# Side-chain choices in a minibinder for a thiol:disulfide interchange protein

The target is a thiol:disulfide interchange protein from Moraxellaceae.

Target sequence: MDFNELPFQHAIEFKQGDGSRQLAVFSDPECPYCQRLESELAKLDNVSIHVFQFPLTQLHPNADRITRKIWCSPDRAAAWRDYLIQQIEPDNSADCENPVEANIQLGQVLGVNGTPTLMLSNGKLIAGVASADEIAALLA

Starting binder sequence: GGDHFPLLSPREKKQYEQEKKNFRKFAEELLRRIEAGEKSEKVKFMFIELEIMYEFFSMNPDAKLDKEDVELYKKIMKKR

Modelled complex:
């Protein structure tokens, strides 16, 4: 599957600067490494970041509920970062339709074996946390 | 600027200990379903989930699974 064929309607979108570079991220809101990565992602410039929620609910029993609340928020991008960086939980019933099952299946197709996982525009997967400087070098 | 990510905090280490317990509970449930002969789509997804959970620990130097849990994982995956 090419990067441009990703189901971006199932992602949370962050446009930073001119958005000229592309990055996809598979991320679990309860994963400590995903939370650290989100702080690094916020530092990047001139990038569009596509976050596919990938909750590991069996490891993190609250991940499903938190994921749903974020997706059902009026501003998903703000809700995602508020939770991952500041642990601010959205205030809603989490009763909307969501893409979580589709995102898990997408990760299977792409070979996502854990969180966080980055996907570069050339389709390369990078597993684990990286600093903003390391990610910027990969996007160069 | 030689900033690097610090090792996990004591709070994060405590979280990973709970995650190890959750891994074992899930693995034991999958094994019970396999041994009962269940061949559902749910079981197929549980294999995939267990593999993802296992790899989660391999990404974390501070959060290694116990030897018993590694052997449980291997036993289950031989039945896939």
């Amino acid at each position: 599957m090419d990067f441009n064929e990703l189901p971006f309607q199932h992602a949370i979108e962050f446009k930073q600067g001119d958005g000229s570079r592309q990055l996809a991220v598979f991320s679990d809101p309860e994963c400590p490494y995903c939370q650290r990565l989100e702080s690094e992602l916020a530092k990047l410039d001139n990038v569009s970041i596509h976050v596919f929620q990938f909750p590991l609910t069996q490891l993190h029993p609250n991940a499903d509920r938190i994921t749903r609340k974020i997706w059902c928020s009026p501003d998903r991008a703000a809700a995602w970062r508020d939770y991952l960086i500041q642990q601010i939980e959205p205030d809603n019933s989490a009763d909307c339709e969501n893409p979580v099952e589709a995102n898990i299946q997408l990760g299977q197709v792409l070979g996502v074996n854990g969180t966080p996982t980055l996907m570069l525009s050339n389709g390369k997967l990078i597993a684990g946390v990286a600093s903003a400087d390391e990610i910027a070098a990969l996007l160069a | 600027g030689g900033d690097h990510f610090p090792l996990l905090s004591p709070r994060e280490k405590k979280q990973y200990e709970q995650e190890k317990k959750n891994f074992r509970k899930f693995a034991e449930e999958l094994l019970r379903r396999i041994e009962a002969g269940e061949k559902s789509e749910k079981v197929k997804f549980m294999f995939i989930e267990l593999e993802i959970m296992y790899e989660f620990f391999s990404m974390n130097p501070d959060a290694k699974l116990d030897k018993e849990d590694v052997e449980l994982y291997k036993k289950i995956m031989k039945k896939r």

All structures and binding effects here are computed predictions that would need testing at the bench.

## The two helices

What happens if the binder takes two edits, serine 9 to aspartate and isoleucine 52 to leucine? Loop residue Ser9 has no steady target contact, while Ile52, in helix 2, rests against the target's Phe54 and Leu56. The candidate is expected to be a much weaker binder than the start and is dropped. It yields no reliable bound structure, so the cause is unclear.

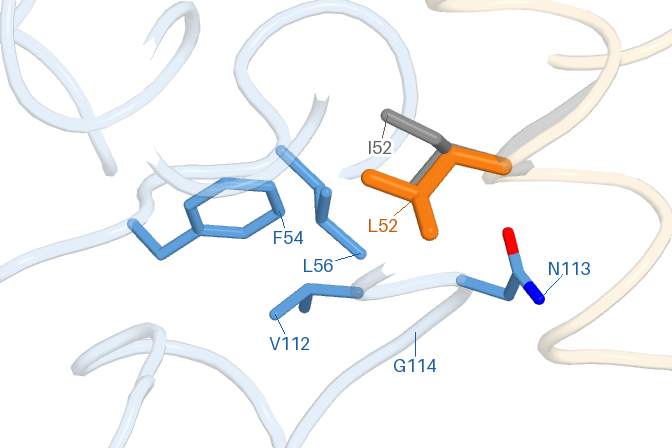
Isoleucine 52 (gray) to leucine (orange), overlaid on the earlier pose, with target residues including Phe54 and Leu56 in blue. These views use one predicted model apiece and draw its polar contacts as dashes; the description keeps to bonds found in a majority of the models.

How does glutamate 12 to alanine fare? Glu12, in helix 1, touches the target's Pro32 and forms a salt bridge with its Arg36. The edit is predicted to weaken binding, so glutamate stays. The new pose is uncertain, but alanine is probably too short to replace those contacts.

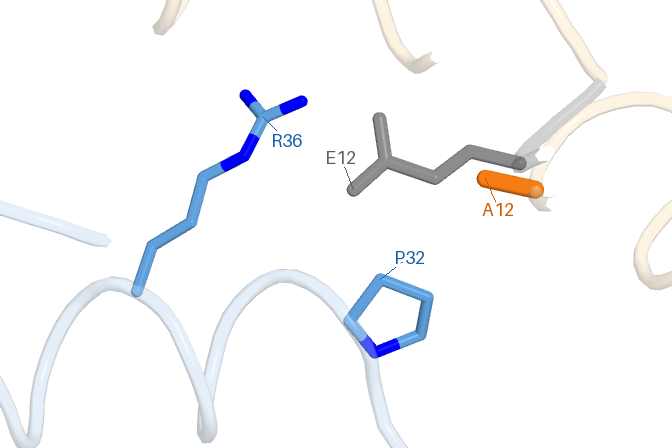
Glutamate 12 to alanine, beside target Pro32 and Arg36.

What about glutamate 19 to aspartate? Glu19, also in helix 1, lies against the target's Leu59 and His60 and hydrogen-bonds to the histidine. This candidate scores below the start and is set aside. It cannot be placed with confidence; since the charge is unchanged, shorter reach is a plausible cause.

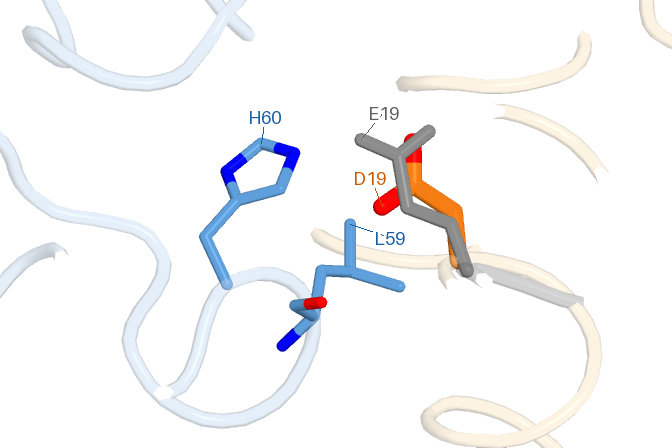
Glutamate 19 to aspartate, overlaid on the earlier pose near target Leu59 and His60.

What follows from glutamate 55 to asparagine with phenylalanine 56 to glutamine? In helix 2, Glu55 meets the target's Asn113, and Phe56 its Cys31, Leu56, Leu59 and His60. The pair is predicted to strengthen binding greatly, and both edits carry forward.

Asn55 still touches Asn113. Gln56 keeps both target leucines and hydrogen-bonds to the backbone and side chain of target Thr115, while the binder's Leu7 backbone gains a bond to target Arg36. Glutamine may satisfy polar groups that a phenyl ring cannot, though this candidate does not separate the two edits.

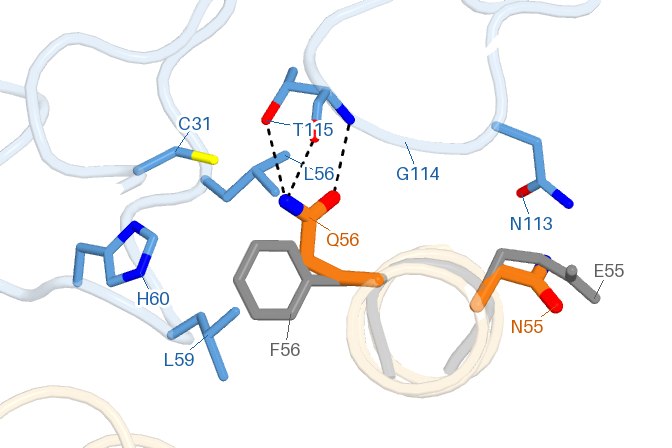
Phenylalanine 56 to glutamine and glutamate 55 to asparagine, with target Leu56, Leu59, Asn113 and Thr115.

## Around the target's Tyr33, Gln108 and Asn113

How do glutamate 49 to glycine and aspartate 62 to lysine compare? Glu49, in helix 2, grazes target Gln58, and loop residue Asp62 grazes target Tyr33. The candidate underperforms the best design so far in silico and is dropped. Neither new residue holds a steady contact, although binder His4 gains a hydrogen bond to target Glu134. Glycine may loosen the helix, or the charge reversal may be unfavorable.

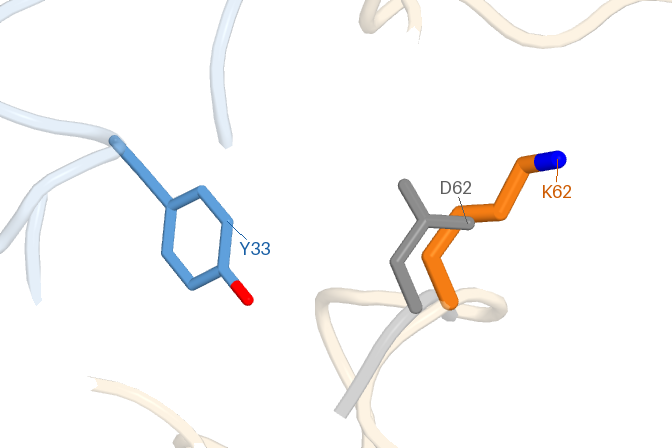
Aspartate 62 to lysine, near target Tyr33.

What comes of isoleucine 52 to serine plus asparagine 60 to phenylalanine? Ile52 now only brushes the target's Leu56, Gln108 and Asn113, while loop residue Asn60 touches and hydrogen-bonds to its Tyr33. Predicted binding is about unchanged, and neither edit is kept. Ser52 makes only light contact, and Phe60 lies against target Tyr33 and Gly128. Added packing may offset the lost hydrogen bond.

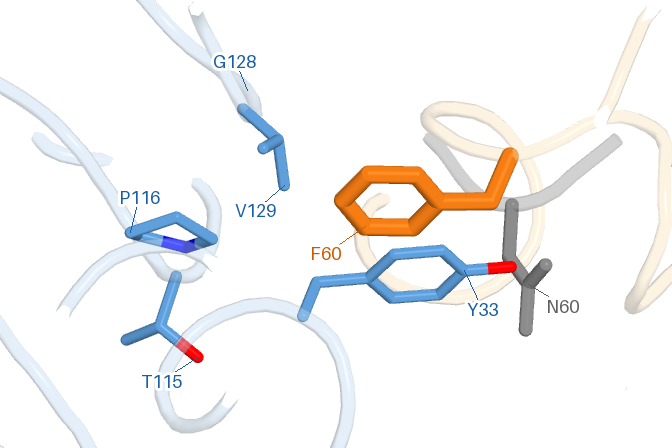
Asparagine 60 to phenylalanine, with target residues including Tyr33 and Gly128.

Does phenylalanine 45 to glutamine make a difference? Phe45, in helix 2, just reaches target Gln108. The edit is expected to help and carries forward. Gln45 touches that residue just as lightly, so contacts do not explain the gain. A polar side chain may simply suit this peripheral position.

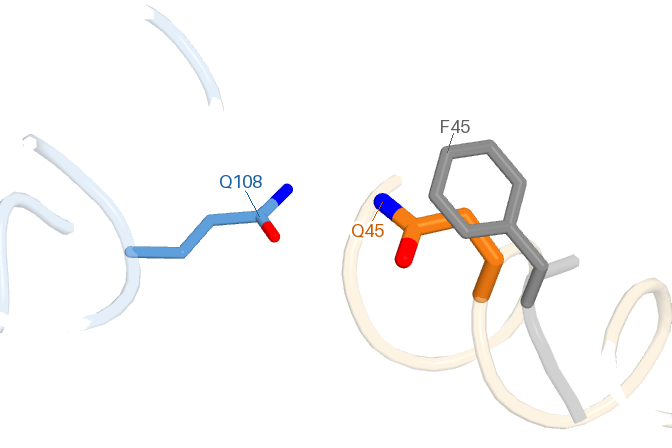
Phenylalanine 45 to glutamine, beside target Gln108.

What is the effect of arginine 11 to lysine with asparagine 55 to aspartate? Arg11, in helix 1, hydrogen-bonds to target Gln35, and Asn55 sits against target Asn113. The pair scores below the best design so far and is discarded. Lys11 has no steady contact, while Asp55 stays on Asn113. Either the lost bond or the added negative charge could be responsible.

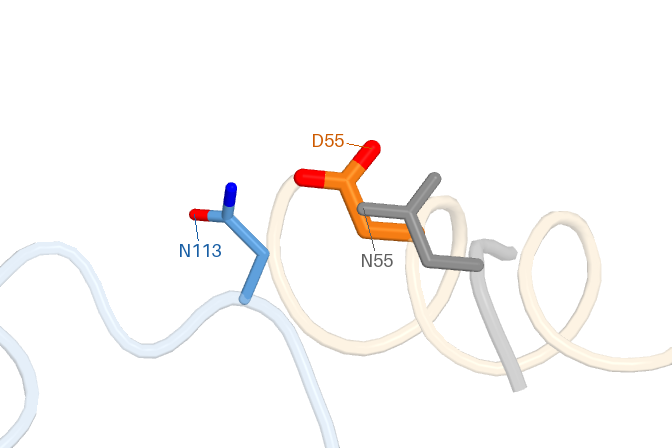
Asparagine 55 to aspartate, beside target Asn113.

## Packing near the target's Leu59, Pro32 and Phe54

How does phenylalanine 57 to leucine turn out? Phe57, in helix 2, leans on target Leu59. This candidate is expected to be a stronger binder and becomes the best design so far. Leu57 keeps the contact, while binder Tyr16 loses its own with target Pro32. The smaller hydrophobic side chain may fit more easily, but the contacts show no clear reason.

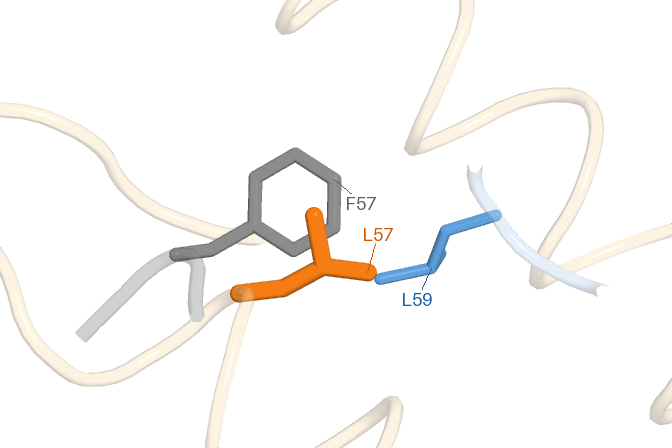
Phenylalanine 57 to leucine, against target Leu59.

Where does glutamate 12 to tyrosine rank? Glu12 still touches target Pro32 and pairs with target Arg36. The candidate scores about level with the best design so far, and glutamate stays.

Tyr12 keeps Pro32 and hydrogen-bonds to target Tyr33, which binder Asn60 releases. Binder Gln45 gains a bond to target Gln108, and binder Met59 leaves target Gly114. Taken with the alanine result, this suggests that reach and a polar contact matter more than the salt bridge itself.

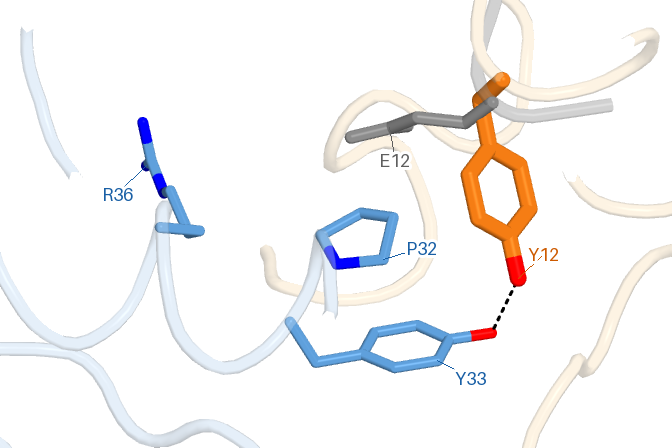
Glutamate 12 to tyrosine, with target Pro32, Tyr33 and Arg36.

What does leucine 8 to alanine do? Leu8, in the N-terminal loop, rests on target Tyr33. The edit is expected to hurt and is not kept. Ala8 merely brushes target Arg36. The binder's Pro6 backbone gains a bond to that arginine and its Tyr16 returns to target Pro32, but these apparently cannot replace hydrophobic contact with the tyrosine ring.

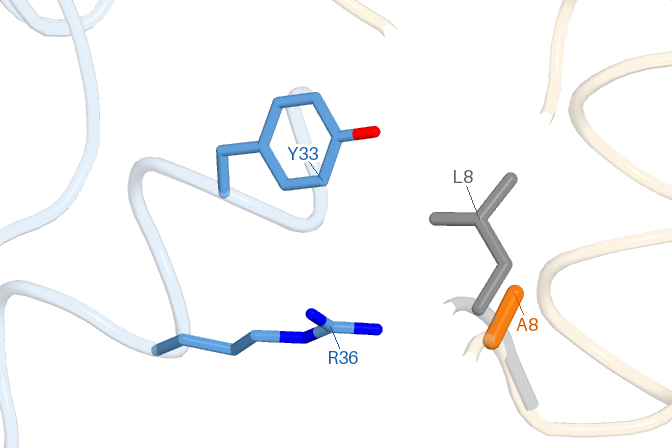
Leucine 8 to alanine, near target Tyr33 and Arg36.

And isoleucine 52 to tyrosine? In the best design so far, Ile52 lies against target Asn113. The edit is predicted to weaken binding sharply, so isoleucine remains. No dependable pose emerges. Serine was tolerated here in one paired edit and leucine fared badly in another, so the site may have little room for a bulkier or differently branched side chain.

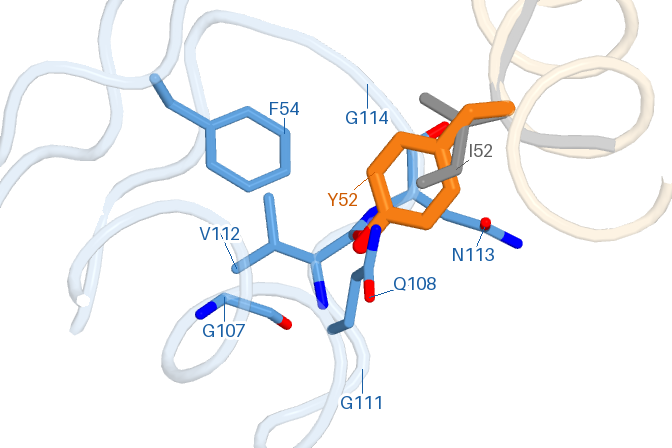
Isoleucine 52 to tyrosine, overlaid on the earlier pose near target Phe54, Gln108 and Asn113.

## The target's Val129 and Thr115 loops

What happens with aspartate 3 to phenylalanine and methionine 53 to tyrosine? Asp3, in the N-terminal loop, has no steady partner, while Met53, in helix 2, touches the target's Gln58 and Leu59. The candidate outperforms the best design so far in silico, and both edits carry forward.

Phe3 settles against the target's Leu118, Ile126, Gly128, Val129, Ala130 and Leu138, and neighboring binder His4 hydrogen-bonds to the Val129 backbone. Tyr53 keeps methionine's partners, adds target Leu56 and bonds to the Gln58 backbone. Covering a hydrophobic patch and adding backbone bonds could both help, but neither edit is tested alone.

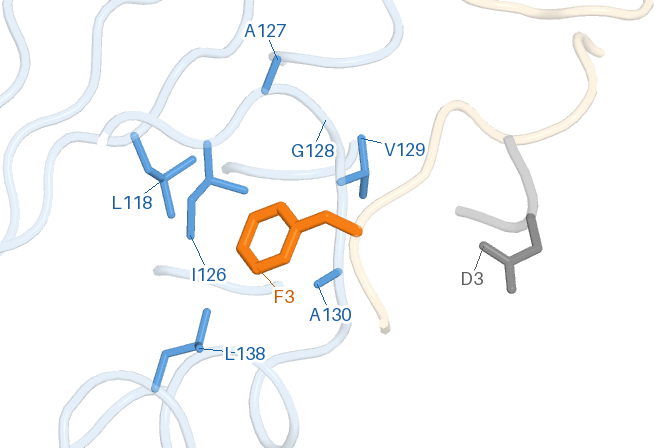
Aspartate 3 to phenylalanine, with the old binder overlaid on the new pose, near target Leu118, Ile126, Val129 and Leu138.

How does histidine 4 to phenylalanine fare next door? His4 bonds to the backbone of target Val129 through both its backbone and its side chain. Computed binding hardly moves, and histidine stays. Phe4 retains only the bond between backbones, which suggests that the side-chain bond is dispensable.

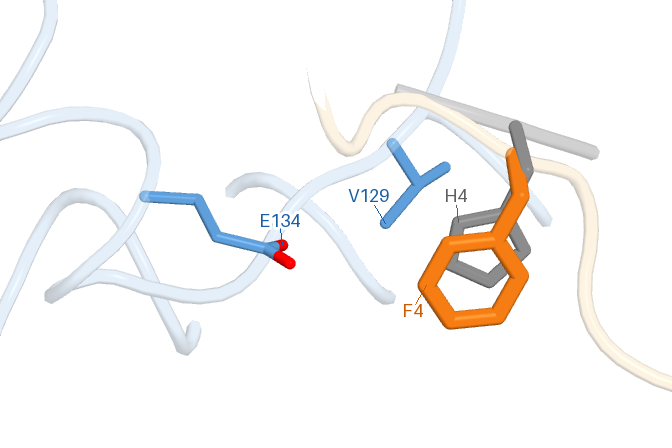
Histidine 4 to phenylalanine, with target Val129 and Glu134.

What about glutamine 56 to threonine? Gln56 touches the target's Leu56, Leu59 and Gly114 and bonds to the backbone and side chain of its Thr115. The candidate is expected to be a weaker binder and is dropped.

Thr56 keeps the backbone bond but lies against target Tyr33 instead. The pose shifts, and binder Phe3 and His4 lose some contacts. Threonine is probably too short to reach both Thr115 and the leucines.

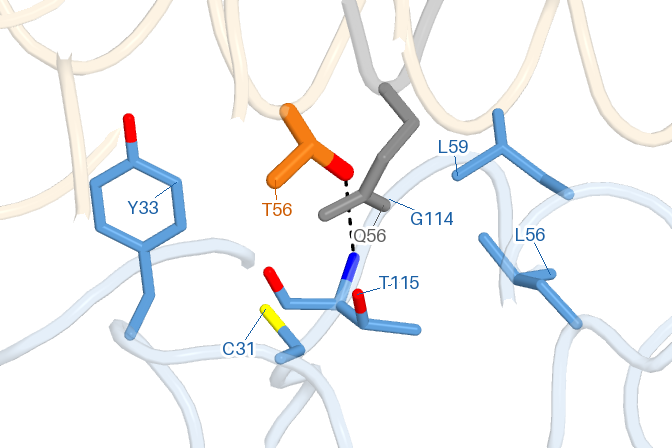
Glutamine 56 to threonine, with target Tyr33, Leu56, Leu59 and Thr115.

How do phenylalanine 26 to valine and glutamine 56 to leucine work together? Phe26, in helix 1, touches target Gln58, and Gln56 links the target's Thr115, Leu56 and Leu59. The pair scores far below the best design so far and is discarded.

Val26 touches target Gln58 and Leu59, while the binder's new Leu56 meets target Tyr33 and makes no bond to Thr115. Binder Tyr53 loses Gln58, and binder Leu57 loses Leu59. Removing glutamine's amide is a likely cause, though the valine may contribute.

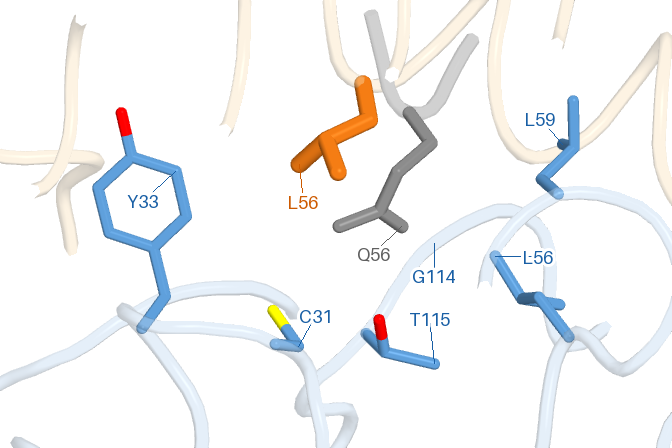
Binder glutamine 56 to leucine, with target Tyr33, Leu56, Leu59 and Thr115.

What does proline 6 to glycine change? Pro6, in the N-terminal loop, contacts the target's Tyr33, Arg36 and Val129. Predicted binding is much the same, and proline stays. Gly6 only grazes Arg36, but binder Phe5 gains a backbone bond to that arginine and contact with Val129. The loop seems able to rearrange and compensate.

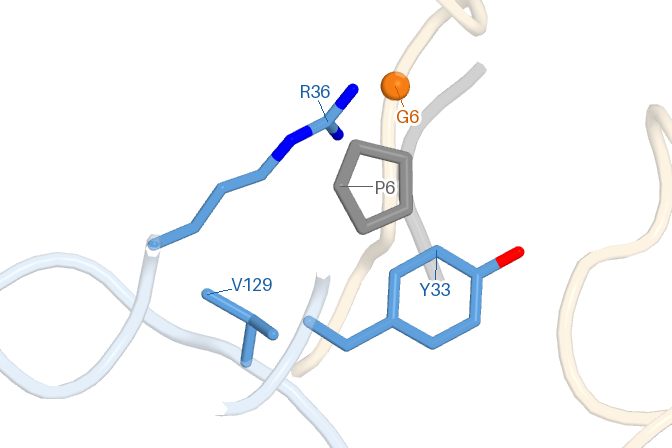
Proline 6 to glycine, near target Tyr33, Arg36 and Val129.

## The whole interface

The best candidate overall combines aspartate 3 to phenylalanine, phenylalanine 45 to glutamine, methionine 53 to tyrosine, glutamate 55 to asparagine, phenylalanine 56 to glutamine and phenylalanine 57 to leucine. It is expected to be a much stronger binder than the start, and its interface is modelled with confidence.

Its sequence: GGFHFPLLSPREKKQYEQEKKNFRKFAEELLRRIEAGEKSEKVKQMFIELEIYYNQLSMNPDAKLDKEDVELYKKIMKKR

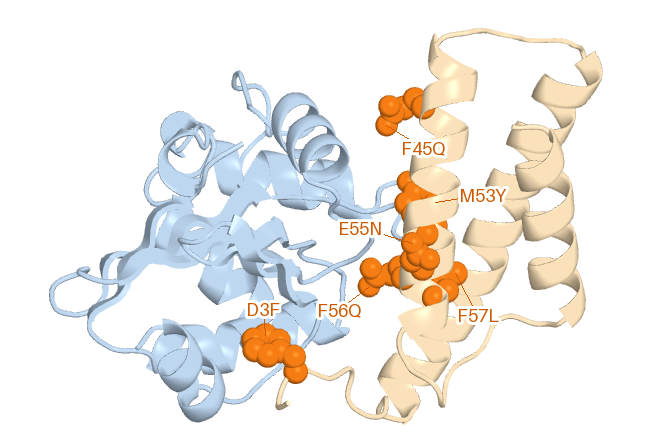
The whole final complex, with the target pale blue, the binder pale orange and side chains that differ from the start as orange spheres.

The predictions favor glutamine at binder position 56, long and polar enough to touch the target's Leu56 and Leu59 while bonding to its Thr115. Around it, they favor tyrosine at 53, asparagine at 55, leucine at 57 and glutamine at 45. An aromatic ring at 3 covers the hydrophobic patch around target Ile126. Support for positions 3, 53 and 55 comes only from paired edits.

They also favor keeping binder Leu8 on target Tyr33, binder Glu19 on target His60, and a long, hydrogen-bonding side chain at 12 beside target Pro32. Binder positions 4 and 6 appear more forgiving. The predictions argue against shortening residues 8, 12 or 19, placing a bulky ring at 52, and using threonine or, less certainly, a nonpolar side chain at 56.